# Side-chain swaps in a minibinder against a bacterial mRNA interferase

The target is a bacterial mRNA interferase.

Target sequence: MKSYIPKQGDFVVATFDPQTGHEQAGRRPALVISKQDFNQATGLAMICPVTNTNRHFSFHVTIPENDNLTGFIMVEQIKSLDIKARKVRHIGSADNEVLAEVLAILDACIY

Starting binder sequence: GDDEEEEERKRRMKKFMRSVFRSLKRYMRKRAAEAKGGEGEAEVSKADFMAALNRFLARQTFGVGDYLSAEELEALMEEVYDE

Predicted starting complex, target first:
């Protein structure tokens, strides 16, 4: 039996700490951004949380209706989570096109 | 004035969108090469590129339509494709 090691493009559910403001808390979906080798080596996963709230003038990507999951990927709220401590659990995979869109926004924010 | 501020906001949004479109083009070209069992990048048709970028525009929440017209966005997509 093997424990789950998140890979880039996985949708997961993880436990988020309560926070002030508009950040996500509790058991919430997220998109895994970091590559599996990094995640395995560090025990961490870099993720973008998913919200059901549609907000104008944000850096979100809408999850297509045909996926297992609905909502908006909040690219601007990317964060690192401890895989075991946050009880990260696999729930599906993002379409490669959606993943590319998220990565393109991140790339534009950094470079 | 108001015209100068609007023009500056348009320029910043256009610069950001150009960067996103360039990254999407690179992704599409890498995927095309992978589909042929190769590495690196391969050509993508203009029709496929334009369709993919329009799907992205439908999914993003930046409010691009408040800054750039459909004609301006199409011109930008064509500029990026031709690079």
């Amino acid at each position: 039996m093997k424990s789950y090691i998140p890979k880039q493009g996985d949708f997961v559910v993880a436990t988020f700490d309560p926070q002030t403001g508009h950040e996500q808390a509790g058991r919430r979906p997220a998109l895994v951004i970091s590559k599996q080798d990094f995640n395995q080596a560090t025990g961490l996963a870099m993720i973008c949380p998913v919200t059901n709230t549609n907000r104008h003038f944000s850096f979100h990507v809408t999850i297509p209706e045909n996926d297992n999951l609905t909502g908006f990927i909040m690219v601007e709220q990317i964060k690192s989570l401890d895989i075991k401590a946050r009880k990260v659990r696999h729930i599906g995979s993002a379409d490669n096109e959606v993943l590319a869109e998220v990565l393109a926004i991140l790339d534009a924010c950094i470079y | 004035g108001d015209d100068e501020e609007e023009e500056e906001r348009k320029r910043r949004m256009k610069k950001f969108m150009r960067s996103v479109f360039r990254s999407l083009k690179r992704y599409m070209r890498k995927r095309a090469a992978e589909a042929k069992g190769g590495e690196g990048e391969a050509e993508v048709s203009k029709a496929d590129f334009m369709a993919a970028l329009n799907r992205f525009l439908a999914r993003q929440t930046f409010g691009v339509g408040d800054y750039l017209s459909a004609e301006e966005l199409e011109a930008l997509m064509e500029e990026v494709y031709d690079e």

All structures here are predicted, and every statement about binding is computed from their interfaces rather than measured.

Step 1. The starting binder is the current lead and takes the swap F56M in helix 2, where F56 rests against target E101 and I105. Predicted affinity falls sharply, and the swap is dropped. M56 reaches E101 but not I105, and binder T61 loses hydrogen bonds to the target backbone. The ring probably fills this site in a way that flexible methionine cannot.

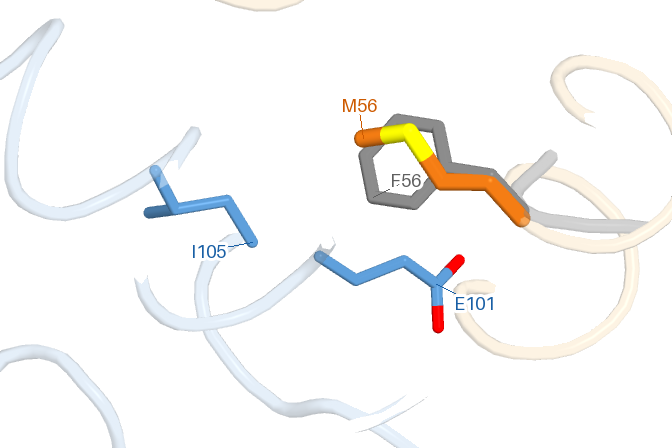
F56M beside target E101 and I105, with the old side chain in gray, the new one in orange and target residues in blue. The close-ups each come from a single predicted structure, whose polar contacts are dashed; the text follows the consensus of the predictions, so the two can differ.

Step 2. F16R, R55Q, F56H and F62L are made together. In helix 1, binder F16 touches target F59, A108 and C109. Binder R55 forms a salt bridge with target E97, while binder F56 and the loop residue F62 both meet target I105. The variant scores far below the current lead and cannot be placed reliably on the target. Replacing three phenylalanines likely removes much of the hydrophobic contact surface.

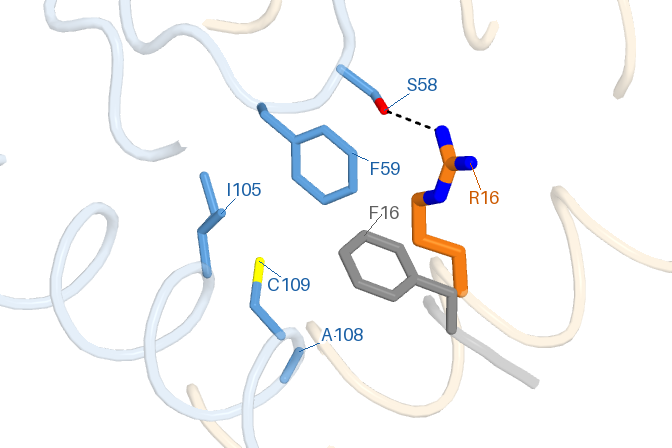
F16R with target S58, F59, I105, A108 and C109.

Step 3. F62V alters the binder loop, where F62 contacts target F59 and I105 and shares a backbone hydrogen bond with target S58. This design is expected to be a weaker binder. V62 lies against target F57 and S58 instead, and binder R59 loses packing with target T62 and P64. In this setting, valine seems too short to bridge the target's loop and helix.

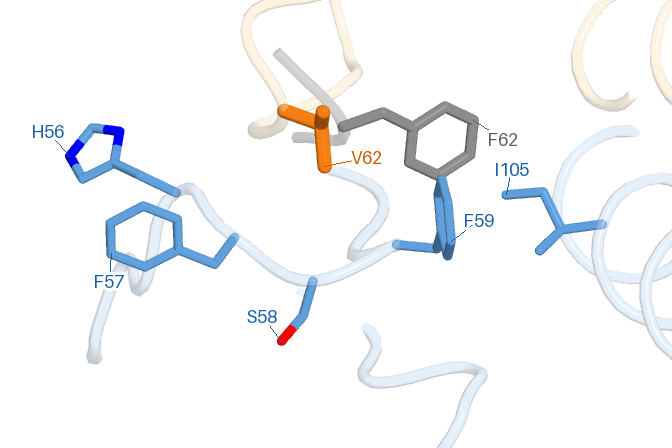
F62V with target H56, F57, S58, F59 and I105.

Step 4. The swaps are S23N, Y27F, A52M and F62Y. Binder S23 hydrogen-bonds to target D107, and Y27 to the backbone of target N96. Binder A52 grazes target E97, and F62 spans target F59 and I105. Predicted affinity is lower. N23 keeps the bond to D107, and F27 and M52 touch E97, but Y62 meets only target H56. Losing the ring's original contacts or the Y27 hydroxyl may outweigh the added packing.

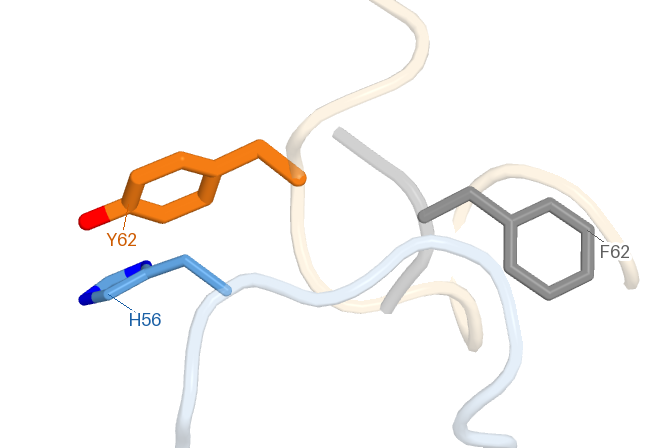
F62Y near target H56, with the old binder laid onto the new pose.

Step 5. S19Y, V20Y and Y27H in helix 1 accompany T61N in the loop. Binder S19 touches target A108, V20 skims target A104, I105 and A108, and Y27 covers target A100. Binder T61 hydrogen-bonds to target F57, S58 and H60. The set is predicted to weaken binding greatly. The binder shifts: the new rings all contact the target helix, but N61 only brushes target H56, and binder F56 leaves target E101 and I105. Added bulk may push the binder out of position as its loop loses hold.

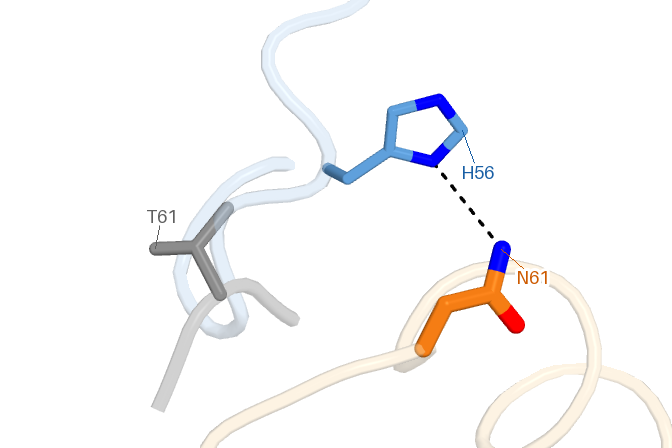
T61N near target H56, with the old binder superimposed on the new pose.

Step 6. F16R, V20I, Y27W and Y67F are combined. Binder F16 sits among target F59, A108 and C109, V20 and Y27 face the target helix, and Y67 in the loop leans on target F57. Predicted affinity is far lower. No dependable binding geometry emerges. As in step 2, placing charged arginine in the nonpolar site of F16 is a plausible cause, though neither step isolates it.

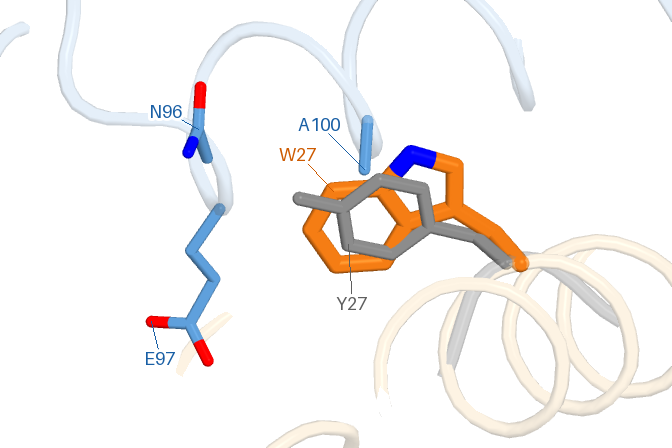
Y27W with target N96, E97 and A100, the variant laid onto the earlier design's pose.

Step 7. This step makes F16I, L24F, R59K and T61V. Binder F16 occupies its nonpolar site, L24 touches target A100, E101 and A104, R59 pairs with target E97 and E101, and T61 bonds to the target loop. A much weaker binder is expected. Its placement is uncertain, so contacts offer no explanation. Valine lacks the threonine hydroxyl and a ring at position 24 could crowd the helix, so either may contribute.

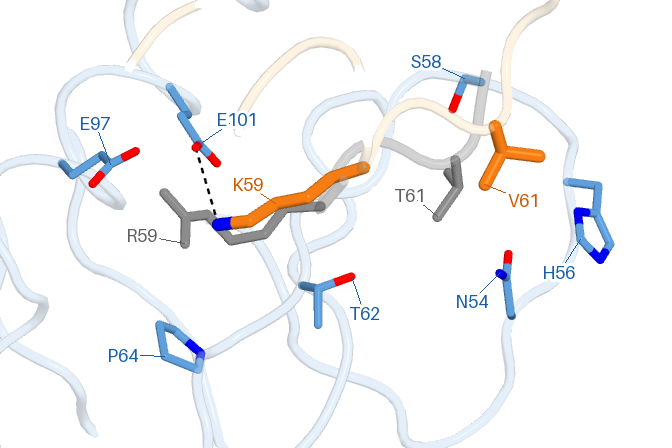
T61V and R59K with target N54, H56, S58, T62, P64, E97 and E101.

Step 8. F56W enlarges the binder ring that lies on target E101 and I105. The design scores far below the current lead. The model finds no trustworthy arrangement for the complex, perhaps because the indole is too large for the space phenylalanine occupies.

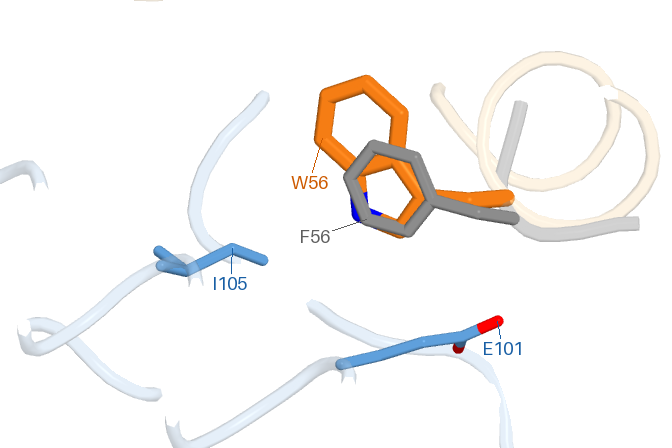
F56W with target E101 and I105.

Step 9. F56Y adds a hydroxyl to the same ring, next to target E101 and I105. Predicted affinity falls steeply, and the binding mode is again unresolved. The hydroxyl may clash or be buried without a partner. Together with methionine and tryptophan, this suggests a site closely matched to phenylalanine in shape and polarity.

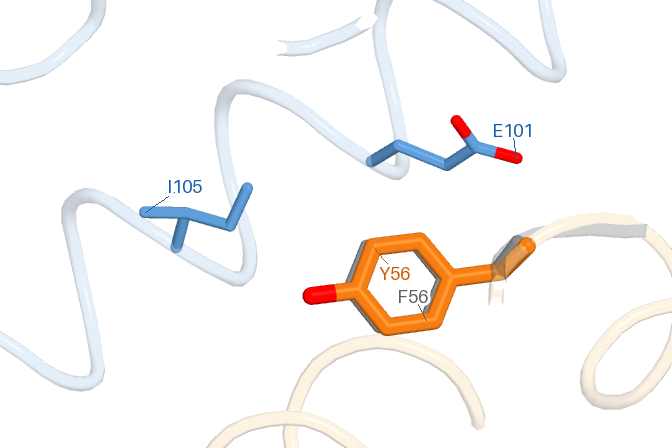
F56Y with target E101 and I105.

Step 10. F56M, R59Q, Q60V and F62Q change helix 2 and the following loop. Binder F56 and F62 share target I105, R59 forms salt bridges with target E97 and E101, and Q60 lightly meets target H60. These swaps are predicted to weaken binding severely, and they yield no reliable complex. F56M is already costly alone, and losing a positive charge and another ring probably adds to the problem.

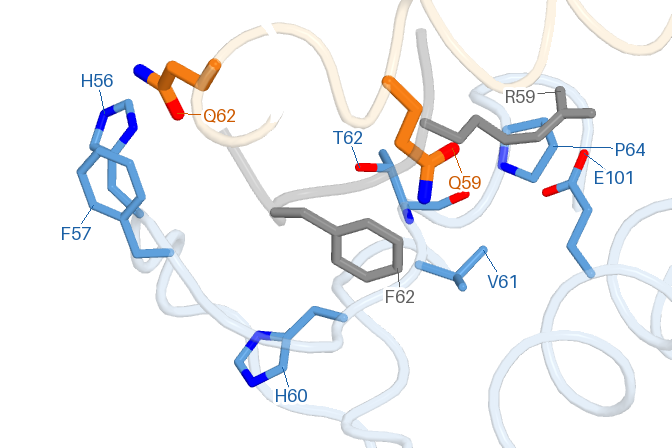
R59Q and F62Q with target H56, F57, H60, V61, T62, P64 and E101, the variant laid onto the earlier design's pose.

Step 11. The swaps are F16L, S23T, F56W and Y67F, at binder residues whose target partners include C109, D107, I105 and F57, respectively. Predicted affinity is much lower, and the binder has no well-defined position. F56W does the same alone in step 8, so little can be learned here about the three milder swaps.

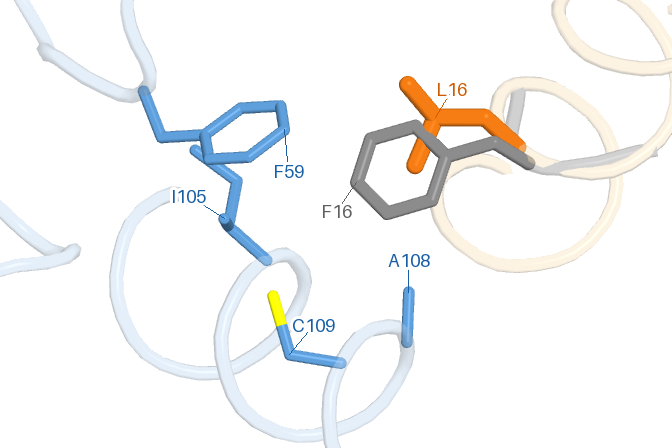
F16L with target F59, I105, A108 and C109, the variant superimposed on the earlier design's pose.

Step 12. S19K replaces a helix 1 serine that touches target A108. Predicted affinity rises, and the variant becomes the current lead. K19 still touches A108, binder R59 gains contact with target V98, and binder S23 loses its hydrogen bond to target D107. These contacts do not clearly explain the gain. Lysine favors helices more than serine does, and its charge may suit the acidic target helix, although no new salt bridge appears.

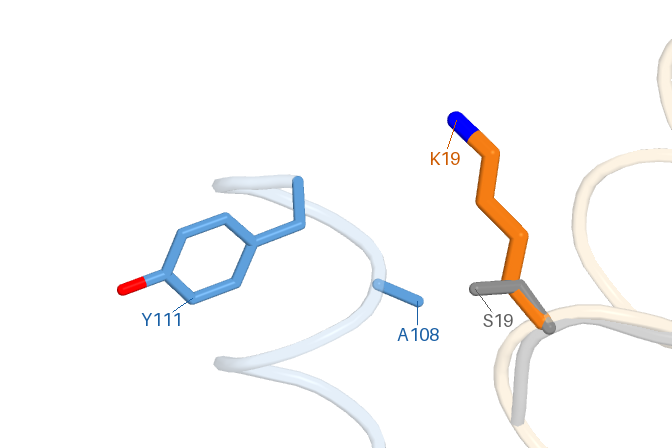
S19K with target A108 and Y111.

Step 13. D3E, R31E, F62E and G63P are added to the K19 design. Binder D3 has no stable target partner, R31 touches target N96, F62 contacts target F59 and I105, and G63 grazes target F57. The result scores below the current lead. E62 hydrogen-bonds to target S58 and touches target H56 and F57, while the other new residues make no lasting contact. The polar bonds probably fail to repay the lost nonpolar packing, and extra negative charge may be unwelcome near the acidic helix.

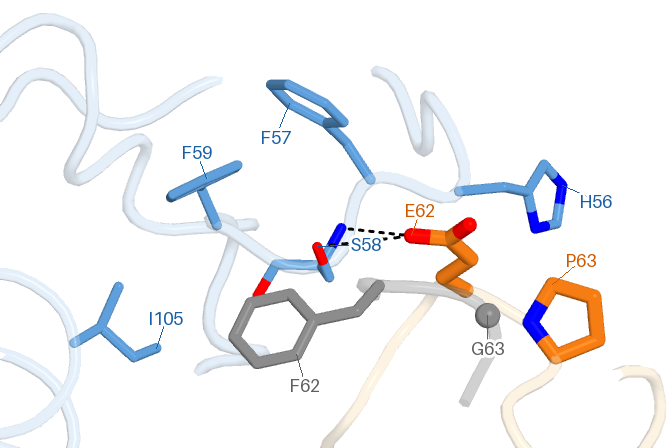
F62E and G63P with target H56, F57, S58, F59 and I105.

Step 14. R31L removes the charge from a helix 1 residue resting on target N96. Predicted affinity is essentially unchanged, and the current lead keeps R31. Leucine makes the same contact, while binder Y27 trades its bond to N96 for packing with target L103 and A104. Position 31 apparently does not need a positive charge.

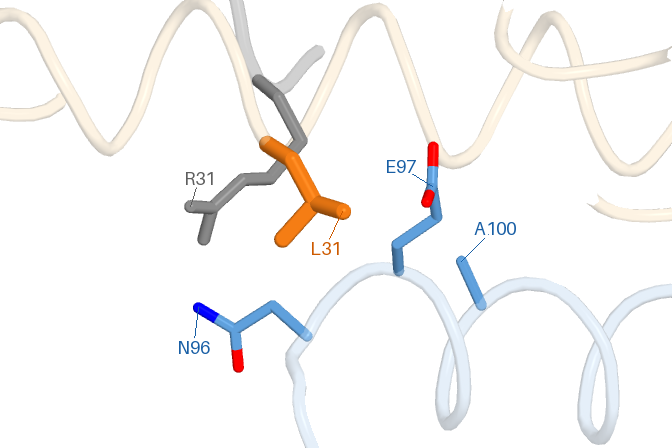
R31L with target N96, E97 and A100.

Step 15. V20W puts a large ring in helix 1, where valine makes only glancing contact with target A104, I105 and A108. The variant is expected to be a far weaker binder. It cannot be positioned with any certainty. The gap between the helices is probably too narrow for tryptophan, since light contact need not mean spare room.

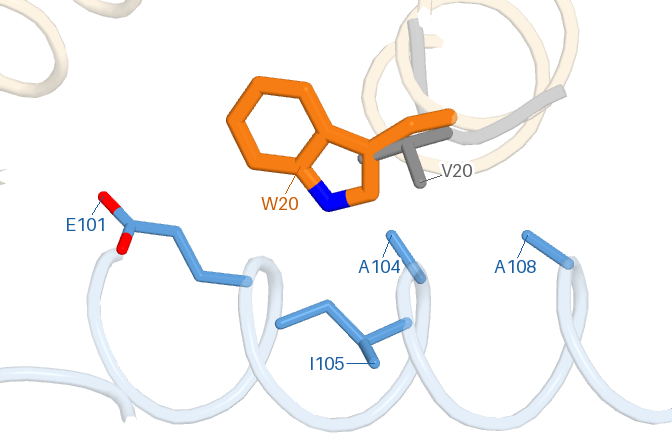
V20W with target E101, A104, I105 and A108.

Step 16. M17L, Y27R, F62V and G63I are made together. Binder M17 has no consistent contact, Y27 meets target N96 and A100, F62 touches target F59 and I105, and G63 skims target F57. The combination is predicted to strengthen binding and becomes the current lead. R27 forms a salt bridge with target D107 and lies along target A100 and L103. Binder L17, V62 and M13 gather around target F59, V62 makes backbone hydrogen bonds with target H56 and S58, and I63 only brushes H56. F62V alone lowers predicted affinity in step 3, so its surroundings seem to matter. New packing around F59 may compensate for the missing ring, but no single swap can be credited.

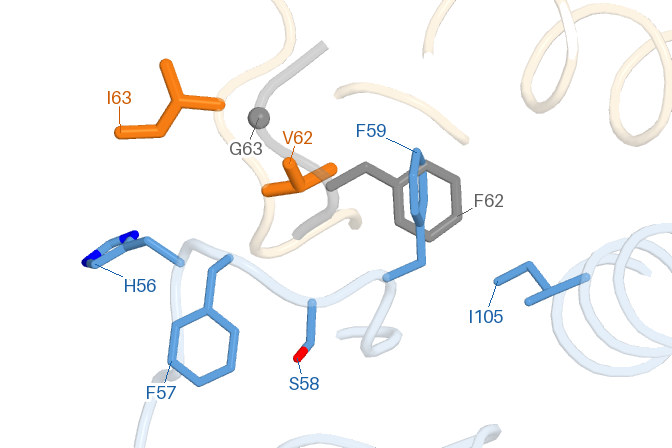
F62V and G63I with target H56, F57, S58, F59 and I105.

Step 17. The swaps are L17G, R31Y, A52P and R59I. Binder L17 touches target F59, R31 and A52 lightly meet the target helix, and R59 bonds with target T62, E97 and E101. Predicted affinity falls far below that of the current lead. The binder moves, G17 makes no stable contact, and binder M13 also leaves F59. I59 touches target H60 and V61 without arginine's polar bonds. Y31 and P52 do contact the target helix, but the lost salt bridges and the helix-destabilizing glycine and proline likely count for more.

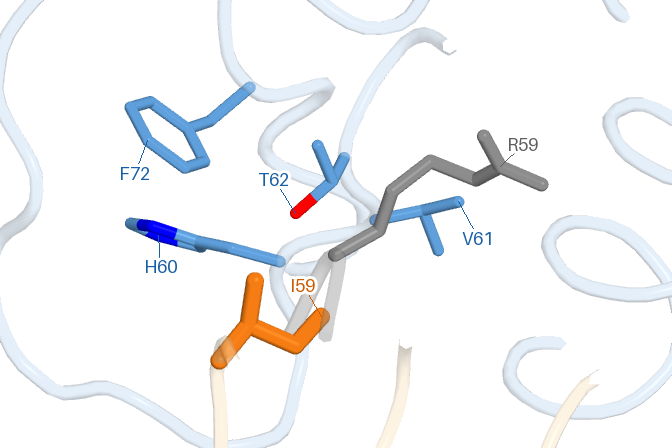
R59I with target H60, V61, T62 and F72, the old binder laid onto the new pose.

Step 18. R27I replaces the binder arginine that lies along target A100 and L103 and pairs with target D107. The variant scores about level with the current lead and is not carried forward. I27 contacts target A100 and A104, binder L24 regains A100, and binder R31 bonds to the backbone of target N96. The salt bridge therefore appears replaceable by other local contacts.

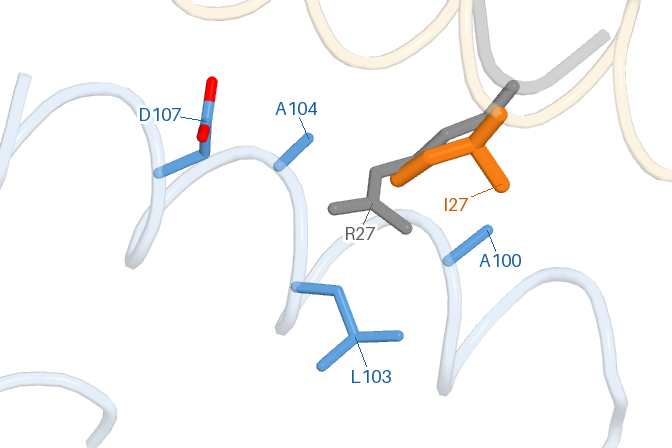
R27I with target A100, L103, A104 and D107.

The best design overall is that of step 16, carrying M17L, S19K, Y27R, F62V and G63I. Its predicted affinity is far higher than that of the starting binder, and its interface is modelled with confidence.

Final binder sequence: GDDEEEEERKRRMKKFLRKVFRSLKRRMRKRAAEAKGGEGEAEVSKADFMAALNRFLARQTVIVGDYLSAEELEALMEEVYDE

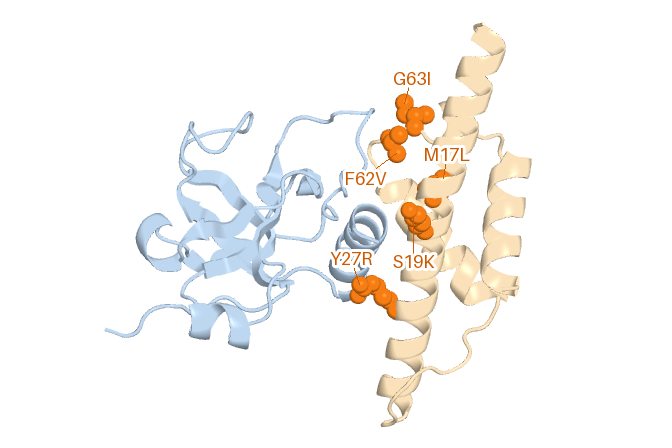
The whole final complex, with the target in pale blue, the binder in pale orange and side chains that differ from the start as orange spheres.

The predictions favor a binder that covers both the target helix from N96 to C109 and the target loop around F59. The nonpolar center calls for phenylalanine at binder position 56, against target E101 and I105. Binder F16, M13, L17 and V62 supply hydrophobic side chains around target F59, although valine at 62 is favored only in combination with other swaps. Binder V20 and L24 fit closely against target A104.

Around this center, the favored designs meet the target's acidic residues with positive charge: binder R55 and R59 at target E97, R59 also at target E101, and binder R26 at target D107. Lysine is preferred to serine at binder position 19, and binder T61 and the backbone of V62 hold the target loop through hydrogen bonds. Support for F16, R55, R59 and T61 comes from contacts and combined swaps only. Binder positions 27 and 31 accept either arginine or the branched nonpolar residue tried there. The predictions argue against replacing F56 or placing a bulky ring at position 20 and, less directly, against charge at 16, polar side chains at 62, and glycine or proline within the binder's helices.